# Editing a minibinder against an extradiol dioxygenase subunit

The site on this target, the beta subunit of a bacterial class III extradiol dioxygenase, is built mostly from loops. Hydrophobic side chains lie among acidic ones and exposed backbone groups, so a binder has to cover nonpolar surface without leaving buried polar atoms unpaired.

Target sequence: MARITASVYTSHVPAIGAAIDMQKTGEDYWKPVFKGYEFSKQWLKDQKPDVIFLVFNDHATAFSLDLIPTFAIGTAAEYQPADEGWGPRPVPKVIGHPRLAAHIAQSVIQDDFDLTIVNKMDVDHGLTVPLSLMCGEPQAWPCPVIPFAVNVVQYPVPSGRRCYMLGQAIGRAIRSYDEDLNVQIWGTGGMSHQLQGPRAGLINREWDNAFLDQIINDPDGLSQKPHIDYVREAGSEGIELVMWLIARGAMSDVAGGPKPKVAHRFYHVPASNTAVGHLILENA

Starting binder sequence: SKIKERIEKLIEFLEELKKSEELRSEAANEIYKMFFGLLEFYSEFHPEAFKDFTKYRLLEIMYKMKRNDPEAKEDIDELIEFAKKIKKL

Predicted complex (target, then binder):
Amino acid sequence: MARITASVYTSHVPAIGAAIDMQKTGEDYWKPVFKGYEFSKQWLKDQKPDVIFLVFNDHATAFSLDLIPTFAIGTAAEYQPADEGWGPRPVPKVIGHPRLAAHIAQSVIQDDFDLTIVNKMDVDHGLTVPLSLMCGEPQAWPCPVIPFAVNVVQYPVPSGRRCYMLGQAIGRAIRSYDEDLNVQIWGTGGMSHQLQGPRAGLINREWDNAFLDQIINDPDGLSQKPHIDYVREAGSEGIELVMWLIARGAMSDVAGGPKPKVAHRFYHVPASNTAVGHLILENA
Amino acid sequence: SKIKERIEKLIEFLEELKKSEELRSEAANEIYKMFFGLLEFYSEFHPEAFKDFTKYRLLEIMYKMKRNDPEAKEDIDELIEFAKKIKKL
Repeated sequence: MARITASVYTSHVPAIGAAIDMQKTGEDYWKPVFKGYEFSKQWLKDQKPDVIFLVFNDHATAFSLDLIPTFAIGTAAEYQPADEGWGPRPVPKVIGHPRLAAHIAQSVIQDDFDLTIVNKMDVDHGLTVPLSLMCGEPQAWPCPVIPFAVNVVQYPVPSGRRCYMLGQAIGRAIRSYDEDLNVQIWGTGGMSHQLQGPRAGLINREWDNAFLDQIINDPDGLSQKPHIDYVREAGSEGIELVMWLIARGAMSDVAGGPKPKVAHRFYHVPASNTAVGHLILENA
Repeated sequence: SKIKERIEKLIEFLEELKKSEELRSEAANEIYKMFFGLLEFYSEFHPEAFKDFTKYRLLEIMYKMKRNDPEAKEDIDELIEFAKKIKKL
């Protein structure tokens, strides 16, 4: 039976991707960000996951205004980096895991959730920046990845509670898969930021750190937080943090097992308009 | 730079679109993608430049285009002026 061994949480800031691609990670501006991921890059090499289930939002590249699925699972054998209007990032293609993705889709749909099956898409920075932060610049990513896209672009968006319950269903699906796979669940996006409007540049360090505490210690309570609290306190793009609840809901303590251990926690606000948050939880 | 060249091409595309007799859904999708990309890339370092621009206003304009609302052509001027502003960064 497949096992969920850890969850990884990380912001997916496109400027971080650009800094990597332009070889600027050693500049004083970027050093604190990349120092915060040094532990995690080595940790991932040591963990050797067989599959990463990666929760992200698309930024108008795979899903246009013609069709915006709430939850979409990638079932393809591979995914190319998306051209987001400015050319694709110079990163390797992503190898999928069609068999596990199909099993998860069937189990979760039969478990009363609606998923859109995506047989082909390109993957944007929401997915590829987390991979670059955790893996650096390899010739190939270390294992297959199942992309899982969530609409946080156009209202209505899924609630934190819905995301958390979905994470539990995904966890059950993975644990019922008849192969001994080491699976990690990654939740991406956030933390506080507002990219536009009168509050452009909004950061809320206190709220972000409270969120990090709550997702560790009280995920059930955190899941009850309404949309308006995210938008008011963390900005229009802070709503991305509901995607972290998918990863958190899949963890063993939510299924009645032991509490996870915190392997790593990092928080940094560069002189930019996005708070960078990062967390690693290991199942006991 | 290649980014400034692409902004120039976006401005040219918007100017040509104003001359068209009908606005197409595919044009709205491409404009939305390009402006979302501008937002995600430039607001990180220039939040002041984005105080008068919102995703919700962009979506409103794009849906006007998709339903062929004649007011969308006047709204395209707003997008052109914003793109010119960002090009100067």

All structures and changes in binding described here come from computation, not measurement. The binder is a helical protein of 89 residues. Each round edits the reference, meaning the best design so far, and is compared with it.

## Round 1

Editing Phe50 to His and Thr54 to Val makes predicted binding much weaker. Both sit in the binder loop between helices 2 and 3. Phe50 rests against target Gln196 and pairs its backbone with Gly197; His50 instead hydrogen-bonds to the backbone of target Leu195. Position 54 stays peripheral. The more polar ring may seat the loop poorly, and the starting design remains the reference.

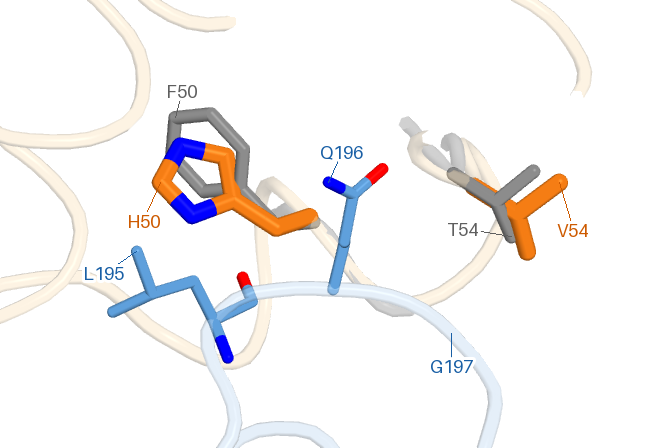
Phe50 to His and Thr54 to Val near target Leu195, Gln196 and Gly197, with old side chains gray, new ones orange and target residues blue. Dashes in these pictures mark polar contacts in a single prediction; the text counts only contacts that most of the models share.

## Round 2

With Tyr63 to Leu and Lys66 to Leu, both in helix 3, predicted binding is stronger. Position 63 gives up its hydrogen bond to target Gln154. Position 66 loses a salt bridge to target Asp66 but still leans on target Leu65. Exposed polar pairs compete with water, so they may have been worth little. This design becomes the reference.

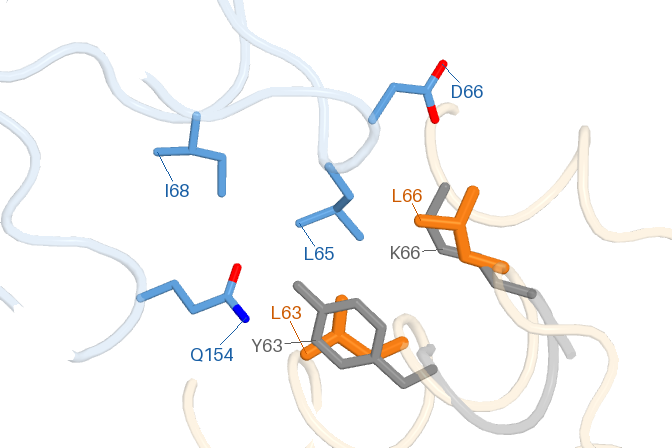
Lys66 to Leu and Tyr63 to Leu, with target Leu65, Asp66, Ile68 and Gln154.

## Round 3

Lys33 to Asn and Leu66 to Ile give weaker predicted binding. On helix 2, Lys33 hydrogen-bonds to the backbone of target Asp83, whereas the shorter Asn bonds to that of Ala60. Ile66 keeps the contact with target Leu65. Lost reach or isoleucine's poorer fit in a helix could be responsible. Neither edit is kept.

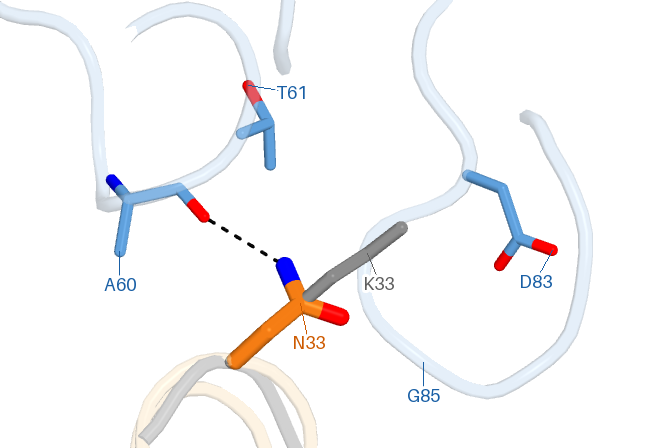
Lys33 to Asn, with target Ala60, Thr61, Asp83 and Gly85.

## Round 4

Predicted binding is about the same after Glu44 to Ser and Lys51 to Pro. Glu44, late in helix 2, touches target Val13 and Ala15 and hydrogen-bonds to Ser272, Asn273 and Thr274. Ser44 retains only a backbone bond to Asn273, while loop position 51 stays marginal. The glutamate's network thus looks dispensable in this pairing. The reference stands.

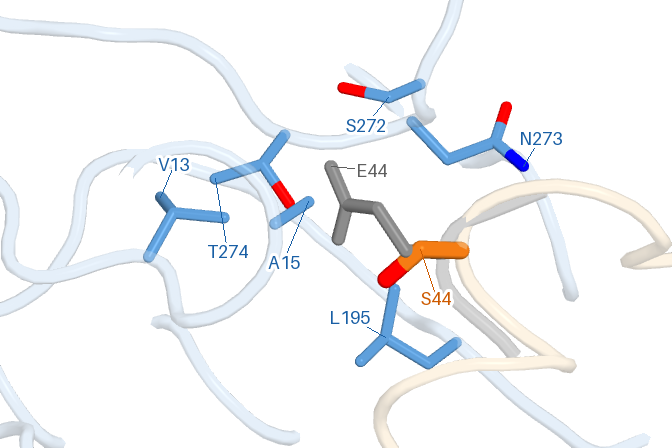
Glu44 to Ser, with target Val13, Ala15, Leu195, Ser272, Asn273 and Thr274.

## Round 5

Ile3 to Glu together with Phe50 to Gln weakens predicted binding. Ile3, on helix 1, lies against target Trp86, and the charged replacement makes no lasting contact. Gln50 preserves the contacts with target Gln196 and Gly197. Either loss of a hydrophobic side chain could explain the result, and both edits are dropped.

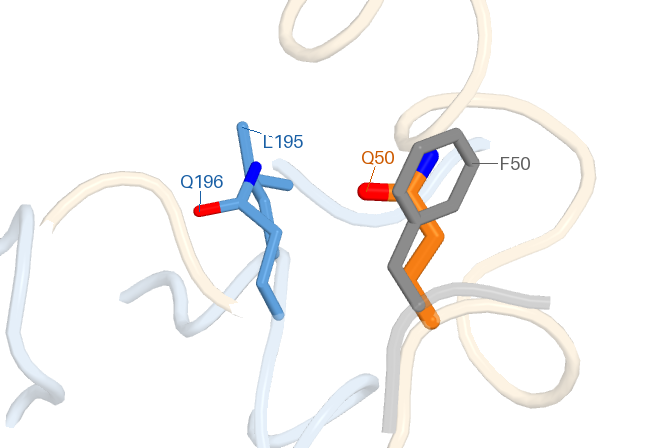
Phe50 to Gln, with target Leu195 and Gln196.

## Round 6

The edits are Lys9 to Glu, Tyr32 to Phe, Lys55 to Leu and Leu66 to Tyr, and predicted binding is stronger. Phe32, on helix 2, adds target Val153 to its contacts with Ala60 and Leu65, a nonpolar patch that plausibly suits a ring without a hydroxyl. Leu55, on helix 3, trades a salt bridge with target Glu237 for packing against Gln196.

Tyr66 still covers target Leu65 and now hydrogen-bonds to the side chain and backbone of target Asp66. Position 9 stays off the interface. No edit can be credited alone, and all four enter the new reference.

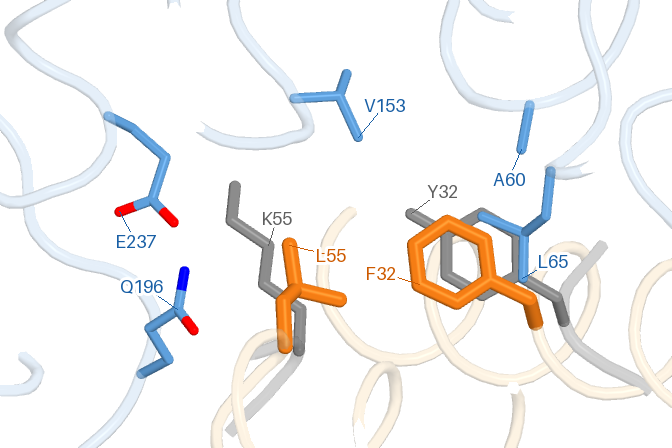
Tyr32 to Phe and Lys55 to Leu, with target Ala60, Leu65, Val153, Gln196 and Glu237.

## Round 7

Predicted binding is much weaker with Leu38 to Glu, Phe45 to Leu, Phe50 to Leu and Tyr66 to Trp. The model cannot place this binder reliably, so its new contacts are unknown. In the reference, Phe45 nestles against target Ala15, Tyr29, Trp30 and Ser272, while Leu38 only grazes Trp86. Changing three interface aromatics and adding a charge may disturb several regions at once. The set is discarded.

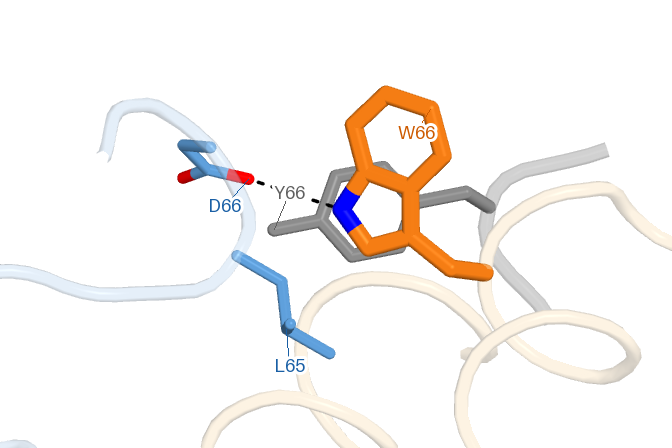
Tyr66 to Trp, with target Leu65 and Asp66.

## Round 8

Combining Asn29 to Met, Glu44 to Ser, Tyr56 to Thr and Tyr66 to Asn leaves predicted binding much weaker. Met29, on helix 2, cannot reproduce asparagine's hydrogen bonds to target Ser64, Leu65 and Asp66. Asn66 bonds to target Asp66 but no longer covers Leu65. Ser44 still bonds to target Ser272 and Asn273, and position 56 remains peripheral. Since Ser44 was tolerated in round 4, positions 29 and 66 are likelier causes. The reference is unchanged.

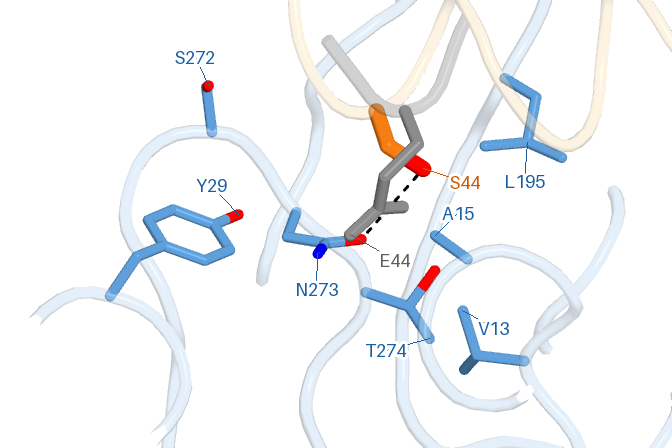
Glu44 to Ser, with target Val13, Ala15, Tyr29, Leu195, Ser272, Asn273 and Thr274.

## Round 9

Lys2 to Arg and Leu55 to Lys lead to much weaker predicted binding. Position 2, on helix 1, switches from packing against target Trp86 to bonding with its backbone. Lys55 regains the salt bridge to target Glu237 but loses the backbone bond to Gln196, and binder Leu39 and Ser43 lose contacts with target Leu195. The ion pair apparently does not compensate, though Arg2 may share the blame. Neither edit carries forward.

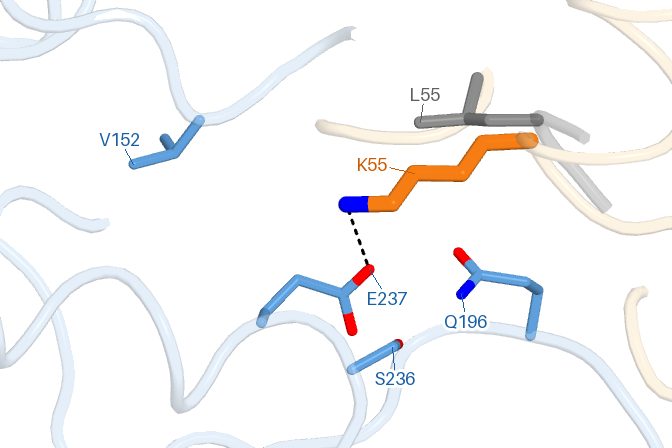
Leu55 to Lys, with target Val152, Gln196, Ser236 and Glu237.

## Round 10

After Phe50 to Lys and Thr54 to Ser, predicted binding is much weaker. Lys50 keeps the backbone pairing with target Gly197 and adds contacts with Leu195, Ala200 and Asn273, while Ser54 settles against Gln196. These gains do not explain the outcome; perhaps phenylalanine supports the binder loop's own shape. The reference holds.

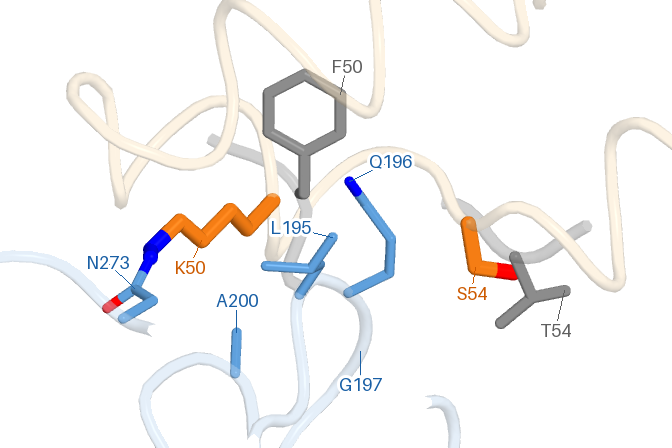
Phe50 to Lys and Thr54 to Ser, with target Leu195, Gln196, Gly197, Ala200 and Asn273.

## Round 11

Phe45 to Leu, Leu55 to His, Met62 to His and Tyr66 to Phe make predicted binding much weaker. Leu45 merely brushes target Tyr29, leaving the patch that phenylalanine covered. Phe66, lacking a hydroxyl, loses the bonds to target Asp66 and the packing on Leu65. His55 adds a bond to the backbone of target Val153, and His62 still meets Leu65. The losses at 45 and 66 are plausible causes, and nothing is kept.

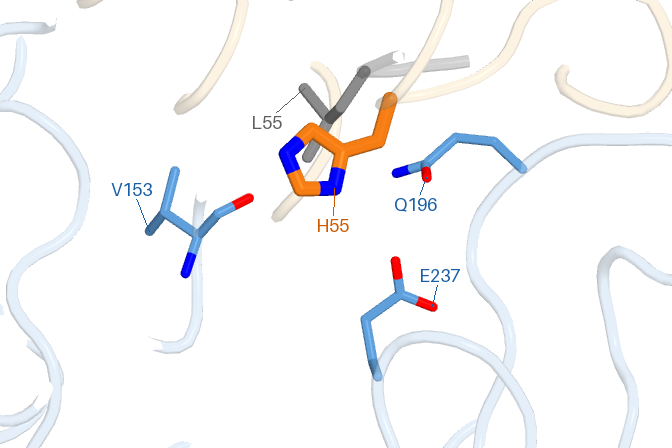
Leu55 to His, with target Val153, Gln196 and Glu237.

## Round 12

Predicted binding becomes much weaker with Ser25 to Gly and Phe50 to Gln. Ser25, on helix 2, has only a faint contact with target Asp66, which glycine loses. Gln50 retains the backbone pairing with target Gly197. Further away, binder Ile3, Phe32 and Leu39 lose packing contacts. Glycine may loosen the helix, or the loop may need its ring. The reference stays.

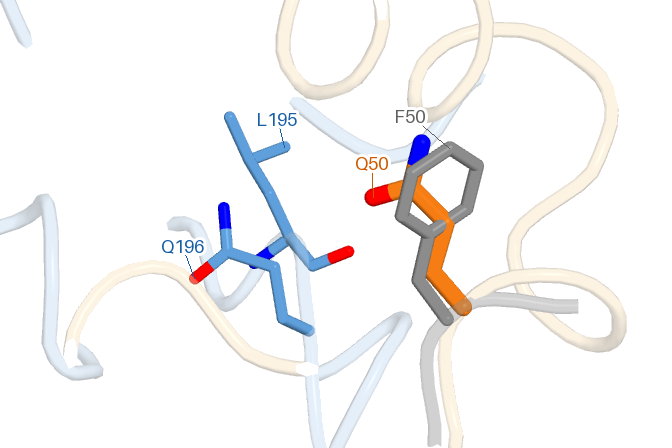
Phe50 to Gln, with target Leu195 and Gln196.

## Round 13

Leu38 to Val and Leu55 to Ala yield much weaker predicted binding. Position 38 hardly reaches target Trp86 in either form. Ala55 keeps the backbone bond to target Gln196 but no longer packs against it. A methyl group may be too small here, although valine could also destabilize helix 2. Both edits are set aside.

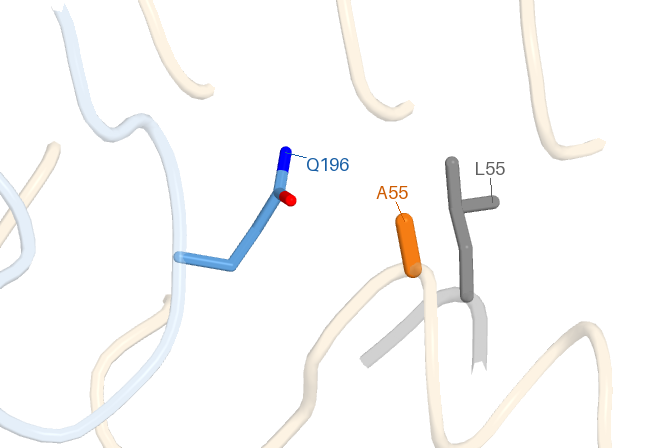
Leu55 to Ala, with target Gln196.

## Round 14

With Ile3 to Leu and Asn29 to Tyr, predicted binding is much weaker. Leu3 still rests on target Trp86. Binder Tyr29 bonds to the backbones of target Ala60 and Thr61, abandoning asparagine's bonds to Ser64, Leu65 and Asp66. As in round 8, this loop seems to prefer a compact amide. The edits are not adopted.

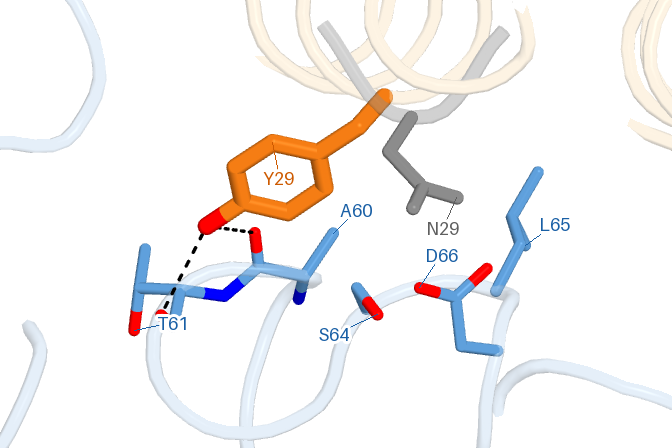
Asn29 to Tyr, with target Ala60, Thr61, Ser64, Leu65 and Asp66.

## What this target wants

The best design is the reference from round 6, which has a confidently modelled interface and stronger predicted binding than the start. It carries Lys9 to Glu, Tyr32 to Phe, Lys55 to Leu, Tyr63 to Leu and Lys66 to Tyr.

Final binder sequence: SKIKERIEELIEFLEELKKSEELRSEAANEIFKMFFGLLEFYSEFHPEAFKDFTLYRLLEIMLKMYRNDPEAKEDIDELIEFAKKIKKL

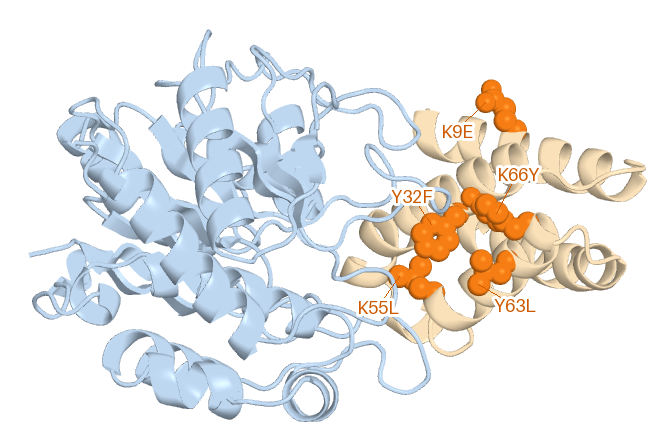
The final complex, with the target pale blue, the binder pale orange and side chains that differ from the start as orange spheres.

Because edits always came in groups, preferences at single positions are inferences. Around target Ser64 to Asp66, the predictions favor a small hydrogen-bonding amide at binder position 29, a nonpolar ring at 32, and a tyrosine at 66 that both packs and bonds. They favor Phe45 against target Tyr29 and Trp30, Leu55 against Gln196, and a hydrophobic residue at 3 against Trp86. Phe50 is also worth keeping, since every design that replaced it had weaker predicted binding.

Binder Arg6, Phe36, Leu39 and Ser43 also line the modelled interface but were never varied, while Glu44 appears more negotiable. The predictions argue against shrinking the side chains at 45 and 55, putting a larger residue at 29, or giving up nonpolar packing for a salt bridge.